A methionine near the start of a helix marked one end of the binding site on the target, the D-alanyl carrier protein of Lactobacillaceae. From it, a hydrophobic strip of valines and leucine ran along the helix toward a cluster of glutamates, flanked by a segment with accessible backbone groups.

Target sequence: MDTKTVVLNILEDLSGEDLSSNLDTELFDSAILDSMDTVQLVLELEEQLDVQIPVSEFNREDWKTPQLIINQVESLK

Starting sequence of the 77-residue minibinder: MSRRRRRRRRRLLSDLMAALKRASEGDLDEALRKYRRIKEEYSPKEVRKVVELIIKLMPELRKILREIVKKAEEEDQ

Nothing was tested at the bench; all structures and effects on binding were model predictions.

At the start, binder helix 1 set Leu13 and Met17 against target Met36 and presented arginines to target Asp13, Glu44 and Glu47. Binder helix 3 laid Val50, Leu53 and Leu57 along the hydrophobic strip, while its Lys49 and Lys56 reached the flanking backbone. Each step made replacements in the baseline, the best binder up to that point.

Step 1, Leu57→Asn, left predicted binding essentially unchanged. In helix 3, the leucine had rested against target Thr38, Val39 and Phe58. Asparagine kept Thr38 and Val39, lost Phe58, and formed a backbone hydrogen bond with target Ser35. The polar gain may have offset the lost packing. Leu57 was retained.

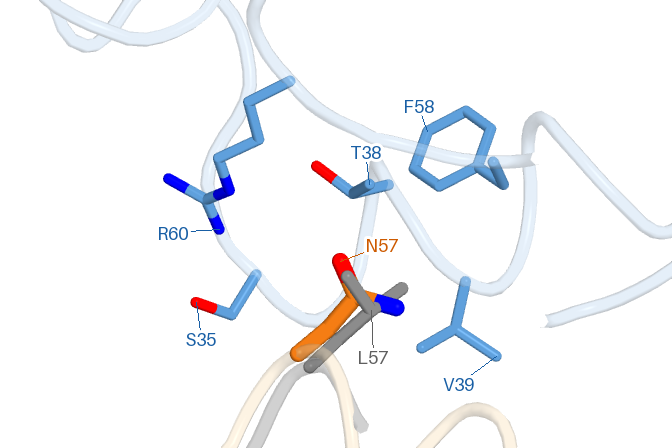
Leu57→Asn, with the old side chain in gray, the new one in orange, and target Ser35, Thr38, Val39, Phe58 and Arg60 in blue. Throughout, dashed lines are the polar contacts of just the one model drawn; a bond that most other predictions lack is treated as absent in the text.

Step 2, Met1→Ser/Arg9→Lys/Ser14→Arg, was predicted to improve binding. Binder positions 1 and 14 had no lasting contact with the target before or after. In helix 1, Lys9 preserved the salt bridge to target Glu47 but gave up the arginine's contact with Leu43. These contacts did not explain the gain, and no single replacement could be credited. All three entered the baseline.

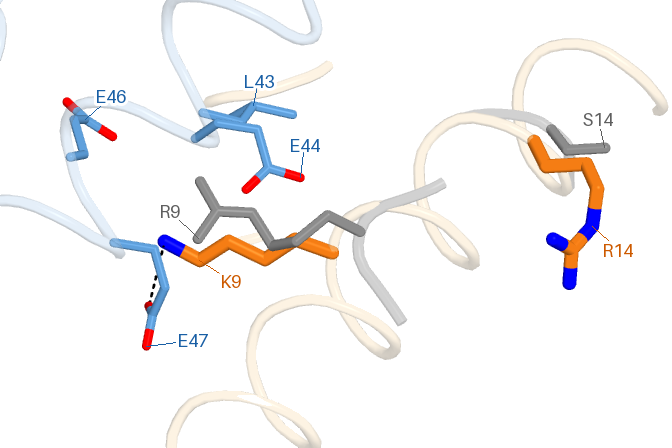
Arg9→Lys and Ser14→Arg, shown with target Leu43, Glu44, Glu46 and Glu47.

In step 3, Lys9→Arg/Lys39→Arg/Glu67→Leu, predicted binding was weaker. Arg9 paired with target Glu46 as well as Glu47, while binder positions 39 and 67, in helices 2 and 4, stayed off the interface. An added salt bridge offered no explanation for the decline, which might instead have arisen within the binder's own fold. The baseline was kept.

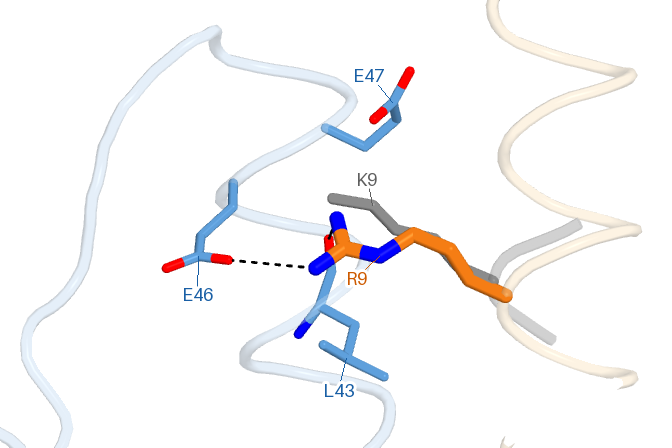
Lys9→Arg beside target Leu43, Glu46 and Glu47.

Step 4, Lys49→Met/Glu52→Arg/Lys56→Leu, scored far below the baseline, and the binder could no longer be placed reliably. Lys49 had formed a salt bridge with target Glu46 and a hydrogen bond to the Ile53 backbone; Lys56 had bonded to the backbone of target Val55 and Phe58; Glu52 had only grazed Val55. Methionine and leucine side chains cannot donate such bonds, a plausible cause, although the three effects were not separated. The variant was dropped.

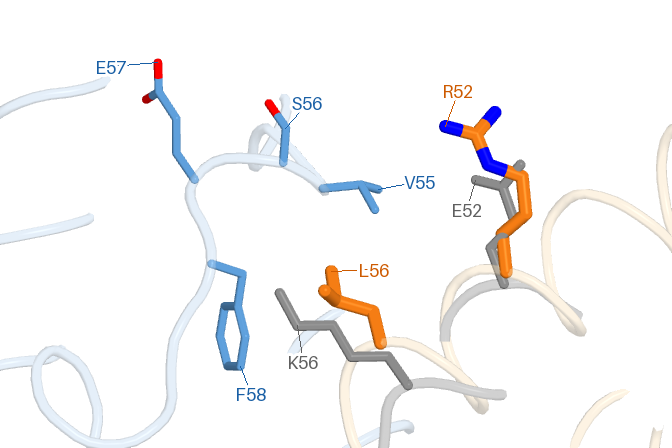
Lys56→Leu and Glu52→Arg, with target Val55, Ser56, Glu57 and Phe58.

With Arg6→Ser/Leu57→Thr/Met58→Leu in step 5, predicted binding was greatly reduced. Binder position 6 exchanged contact with target Gln48 for a hydrogen bond to Glu44. Thr57 still met target Thr38, Val39 and Phe58 but lacked the backbone hydrogen bond to Ser35 that Leu57 made in this baseline. Leu58, in the following loop, remained against Ser35. Poorer fit at the end of helix 3 was one possible cause, and none of the replacements was kept.

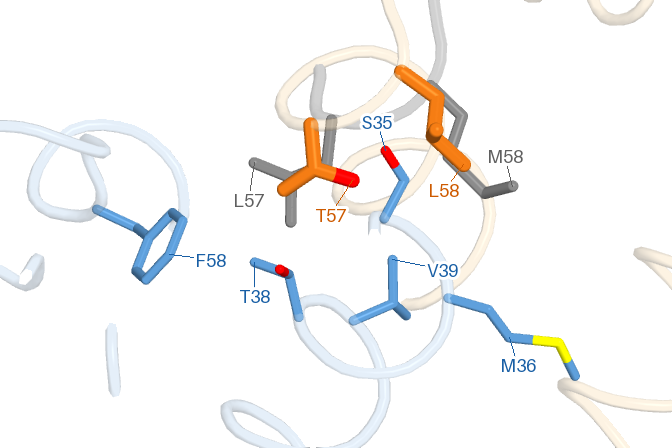
Leu57→Thr and Met58→Leu, with target Ser35, Met36, Thr38, Val39 and Phe58.

Step 6, Arg10→Thr, gave stronger predicted binding. This helix 1 position traded a salt bridge with target Glu44 for a hydrogen bond to the same residue. Binder Lys9 moved its salt bridge from target Glu47 to Glu46 and gained contact with Leu43, while binder Met58 reached target Val39. The shorter side chain may have let the binder settle better on the hydrophobic strip. Thr10 was carried forward.

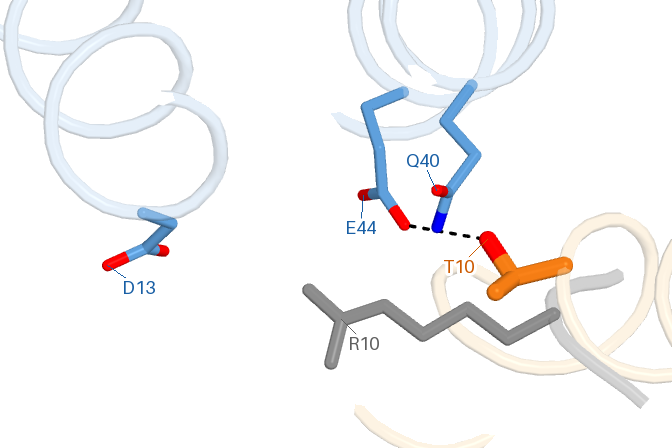
Arg10→Thr near target Asp13, Gln40 and Glu44.

The step 7 variant, Leu13→Tyr/Met58→Ile, was predicted to bind more tightly. In helix 1, Tyr13 kept the leucine's packing against target Val39, Gln40 and Leu43, and replaced packing on Met36 with a hydrogen bond to its backbone. Tyrosine can suit such a spot because its ring covers nonpolar surface while its hydroxyl reaches a polar group. Ile58 touched target Ser35, Met36 and Val39, as methionine had. The share of each replacement was unresolved, and both joined the baseline.

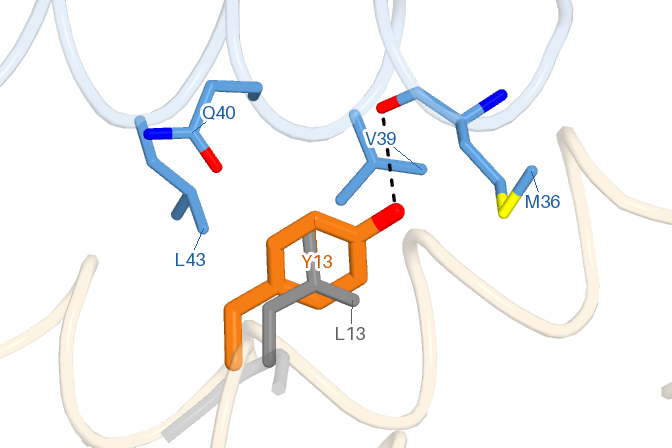
Leu13→Tyr among target Met36, Val39, Gln40 and Leu43.

Step 8, Thr10→Arg/Lys56→Phe/Ile58→Met, was predicted to impair binding severely, and no dependable model of the complex emerged. It undid two adopted replacements, removing the threonine that by now bonded to target Glu44 and Glu47. It also put a nonpolar ring where Lys56 had bonded to the target backbone. Any of these could have contributed, and the baseline stood.

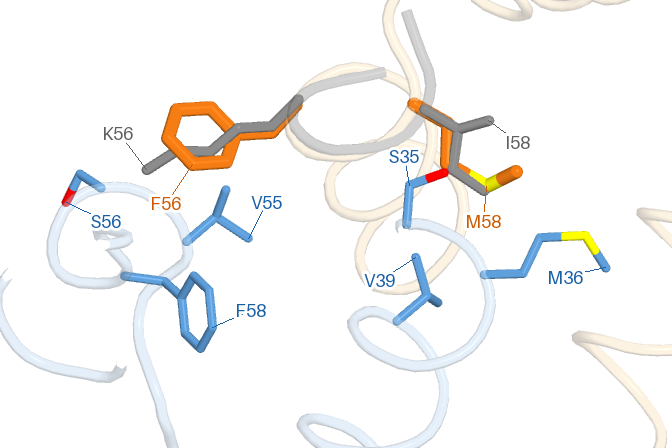
Ile58→Met and Lys56→Phe, with target Ser35, Met36, Val39, Val55, Ser56 and Phe58.

In step 9, Ile58→Leu, predicted binding was reduced. Both isomers lay against target Ser35, Met36 and Val39, and the only contact lost was elsewhere, between binder Glu52 and target Val55. Since hydrophobicity hardly changed, the result suggested that the β-branched shape of isoleucine suited this loop position better. Ile58 stayed.

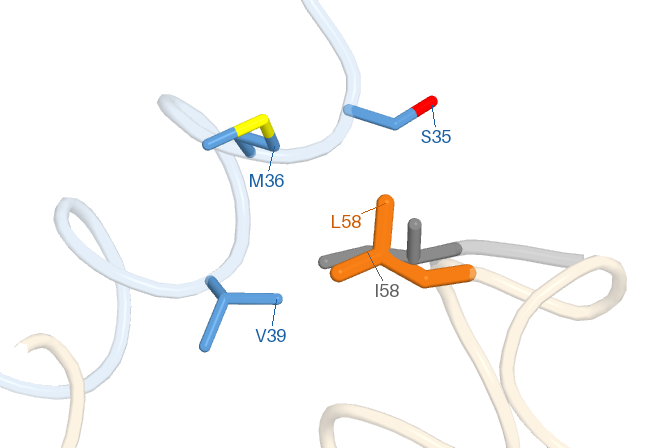
Ile58→Leu against target Ser35, Met36 and Val39.

Step 10, Thr10→Arg/Lys49→Arg/Ile58→Met, made predicted binding much weaker. Arg10 replaced the threonine's hydrogen bonds with salt bridges to target Asp13 and Glu44, while neighboring Lys9 lost target Leu43 and Glu46. Arg49 retained the lysine's polar contacts but no longer lay against target Val55, and Met58 had the same partners as isoleucine. The new ion pairs apparently did not compensate for the other changes, and the set was discarded.

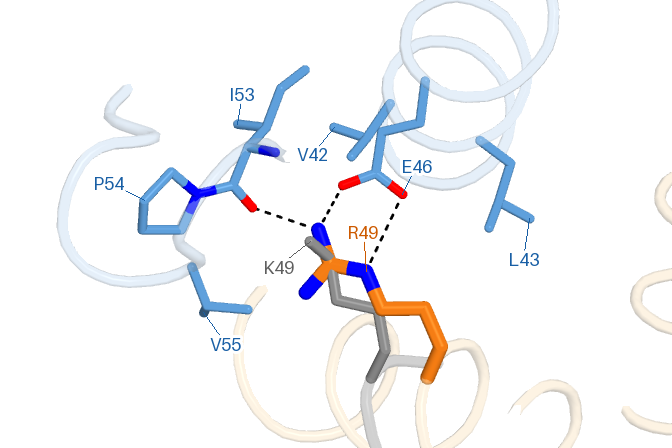
Lys49→Arg, with target Val42, Leu43, Glu46, Ile53, Pro54 and Val55.

Step 11, Glu52→Leu, scored about level with the baseline. Either side chain at this helix 3 position touched target Val55, and elsewhere binder Arg7 lost its salt bridge to target Glu44. The position was probably too peripheral for extra hydrophobicity to matter. Glu52 was retained.

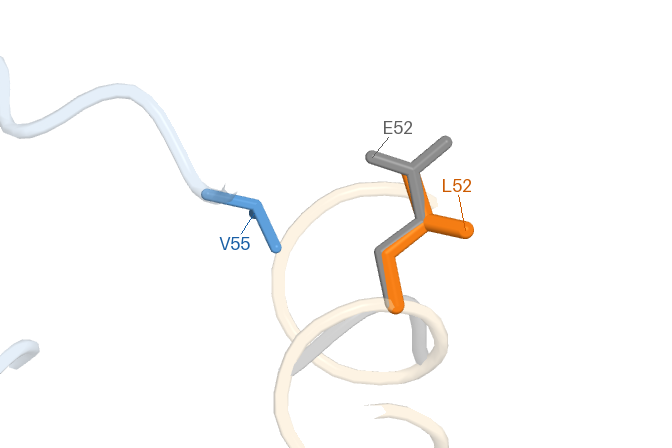
Glu52→Leu next to target Val55.

Step 12, Lys49→Glu, was predicted to impair binding greatly. The glutamate made no persistent contact, forfeiting the salt bridge to target Glu46, the hydrogen bond to the Ile53 backbone and the packing against Val55. Binder Val50 and Glu52 also lost their contacts. A carboxylate would be expected to repel Glu46 and cannot donate to a backbone carbonyl, which may have loosened this part of helix 3. The replacement was rejected.

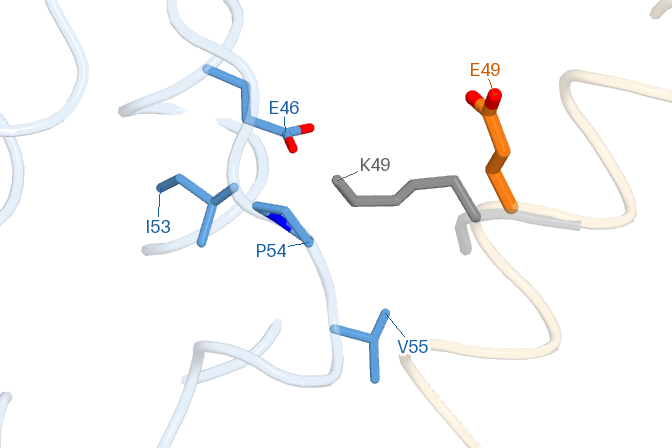
Lys49→Glu near target Glu46, Ile53, Pro54 and Val55.

With Lys49→Arg alone, in step 13, predicted binding was much weaker. Arginine kept the bonds to target Glu46 and the Ile53 backbone but lost contact with Val55, and binder Lys56 lost its hydrogen bond to the Val55 backbone. Positive charge was therefore not sufficient; the broader guanidinium group probably fitted poorly where lysine's slender chain had lain. This replacement could also have accounted for much of the loss in step 10. Lys49 remained.

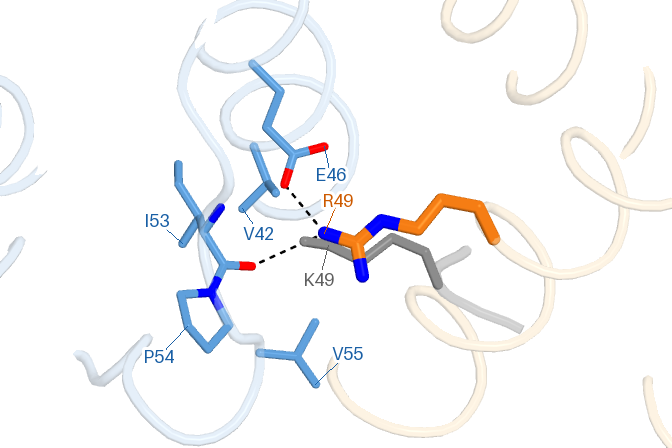
Lys49→Arg beside target Val42, Glu46, Ile53, Pro54 and Val55.

After Arg6→His in step 14, predicted binding was about the same. Although Arg6 had touched the target in earlier designs, it had no stable partner in this baseline, and histidine found none. That was consistent with a helix 1 position now outside the interface. The baseline did not change.

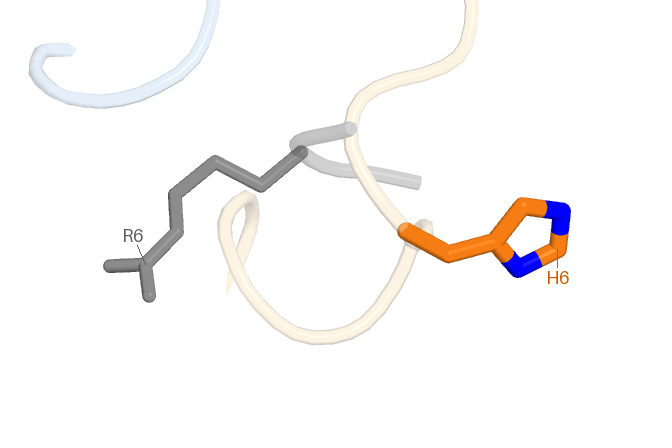
Arg6→His, with the old binder overlaid on the new pose and no target residue near enough to draw.

Step 15, Tyr13→Leu/Lys56→Phe/Leu65→Met, scored far below the baseline. Leu13 touched target Met36, Val39 and Gln40 but lacked the tyrosine's hydrogen bond and its reach to Leu43. Phe56 stayed against target Val55 without bonding to the backbone there or at Phe58. Binder position 65, in helix 4, made no lasting contact in either form. Loss of hydrogen bonds to the target backbone from both helices was a likely cause, and the variant was set aside.

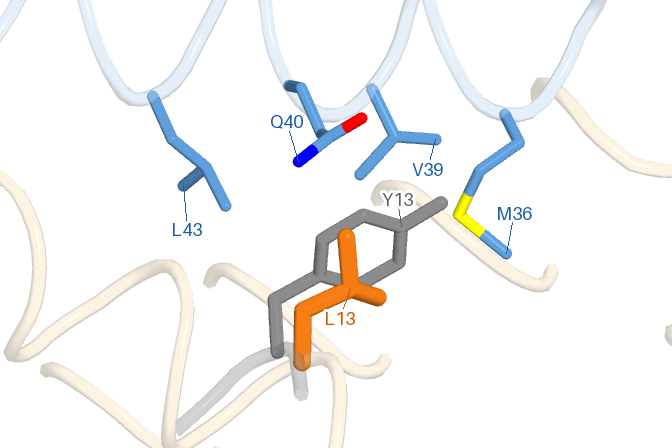
Tyr13→Leu among target Met36, Val39, Gln40 and Leu43.

In step 16, Thr10→Arg/Lys56→Phe, predicted binding was sharply reduced. Arg10 formed a salt bridge with target Glu44 in place of the hydrogen bonds to Glu44 and Glu47, and binder Arg7 lost its own bridge to Glu44, perhaps through competition. Phe56 again offered only packing against target Val55. The large loss thus occurred even with Tyr13 and Ile58 in place, though it could not be divided between the two replacements. Neither was adopted.

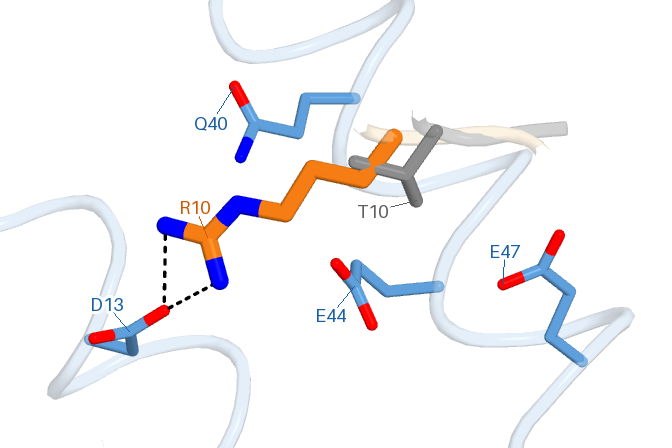
Thr10→Arg near target Asp13, Gln40, Glu44 and Glu47.

The step 17 variant, Met17→Phe/Leu57→Asp, was predicted to bind far more weakly, and its position on the target was uncertain. Met17 had touched target Met36, while Leu57 had covered Thr38, Val39 and Phe58 and made backbone hydrogen bonds with Ser35 and Arg60. Because asparagine had been tolerated at position 57 in step 1, burial of a negative charge was a likelier problem than polarity alone. Crowding by the rigid Phe17 ring was also possible. The baseline was kept.

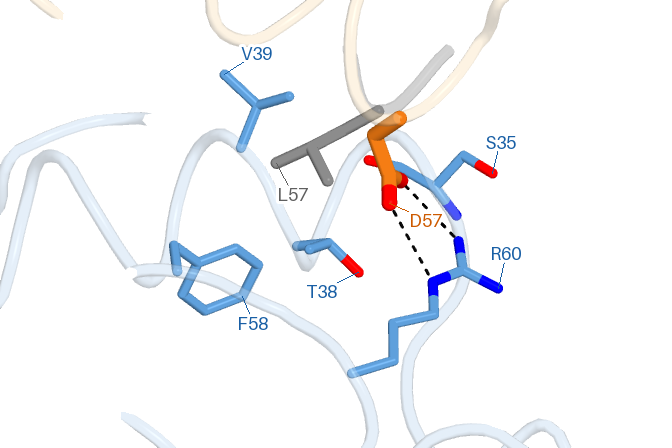
Leu57→Asp, with target Ser35, Thr38, Val39, Phe58 and Arg60.

Step 18, Thr10→Arg/Tyr13→Leu/Lys56→Phe, was predicted to impair binding strongly. Leu13 and Phe56 kept nonpolar contacts but lost the hydrogen bonds to the target backbone, and Arg10 again paired with target Glu44. Binder Arg5 and Lys9 gained salt bridges to target Glu47, while Arg7 lost Glu44 and Lys9 lost Leu43 and Glu46. Rearranged ion pairs seemed a poor substitute for the missing hydrogen bonds, and the variant was dropped.

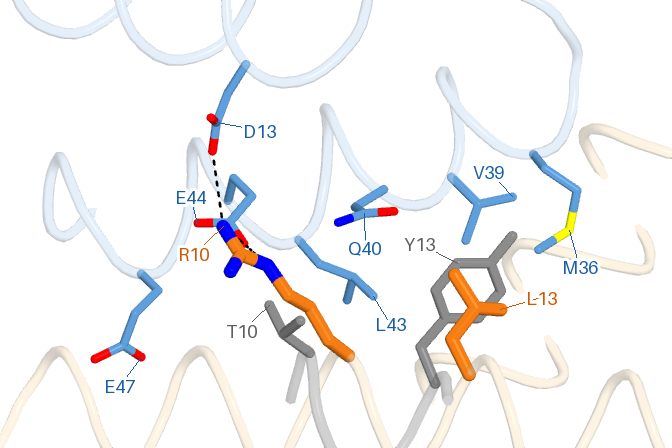
Tyr13→Leu and Thr10→Arg, with target Asp13, Met36, Val39, Gln40, Leu43, Glu44 and Glu47.

The best design overall was the baseline established in step 7, carrying Met1→Ser/Arg9→Lys/Arg10→Thr/Leu13→Tyr/Ser14→Arg/Met58→Ile. Its predicted binding was far stronger than that of the starting design, and its interface was modelled with confidence.

Final sequence: SSRRRRRRKTRLYRDLMAALKRASEGDLDEALRKYRRIKEEYSPKEVRKVVELIIKLIPELRKILREIVKKAEEEDQ

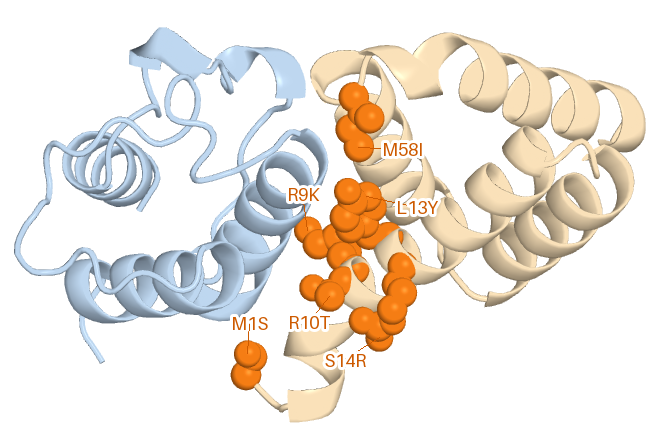
The final complex, with the target in pale blue, the binder in pale orange, and side chains that differ from the start as orange spheres.

Overall, the predictions favored a binder that covered the target's hydrophobic strip and made hydrogen bonds along its borders. Binder Tyr13, Met17, Val50, Leu53, Leu57 and Ile58 supplied the cover over target Met36, Val39, Val42 and Leu43, although Val50 and Leu53 were never varied. Isoleucine was preferred to leucine at position 58. Tyrosine at position 13 combined packing with a bond to the target backbone, but was not tested alone.

At the borders, the predictions favored lysine specifically at binder position 49, where it engaged target Glu46, Ile53 and Val55 together. They also pointed to a hydrogen-bond donor such as lysine at position 56, though only through combined replacements. Facing the target glutamates, they preferred a short, polar threonine at position 10, with binder Arg7 and Lys9 providing salt bridges; positions 6 and 52 tolerated the replacements tried. The choices to avoid were glutamate or arginine at position 49, arginine at position 10 and, less certainly, nonpolar side chains at position 56 or a negative charge at position 57. Even on this acidic surface, added salt bridges were no guarantee of stronger predicted binding.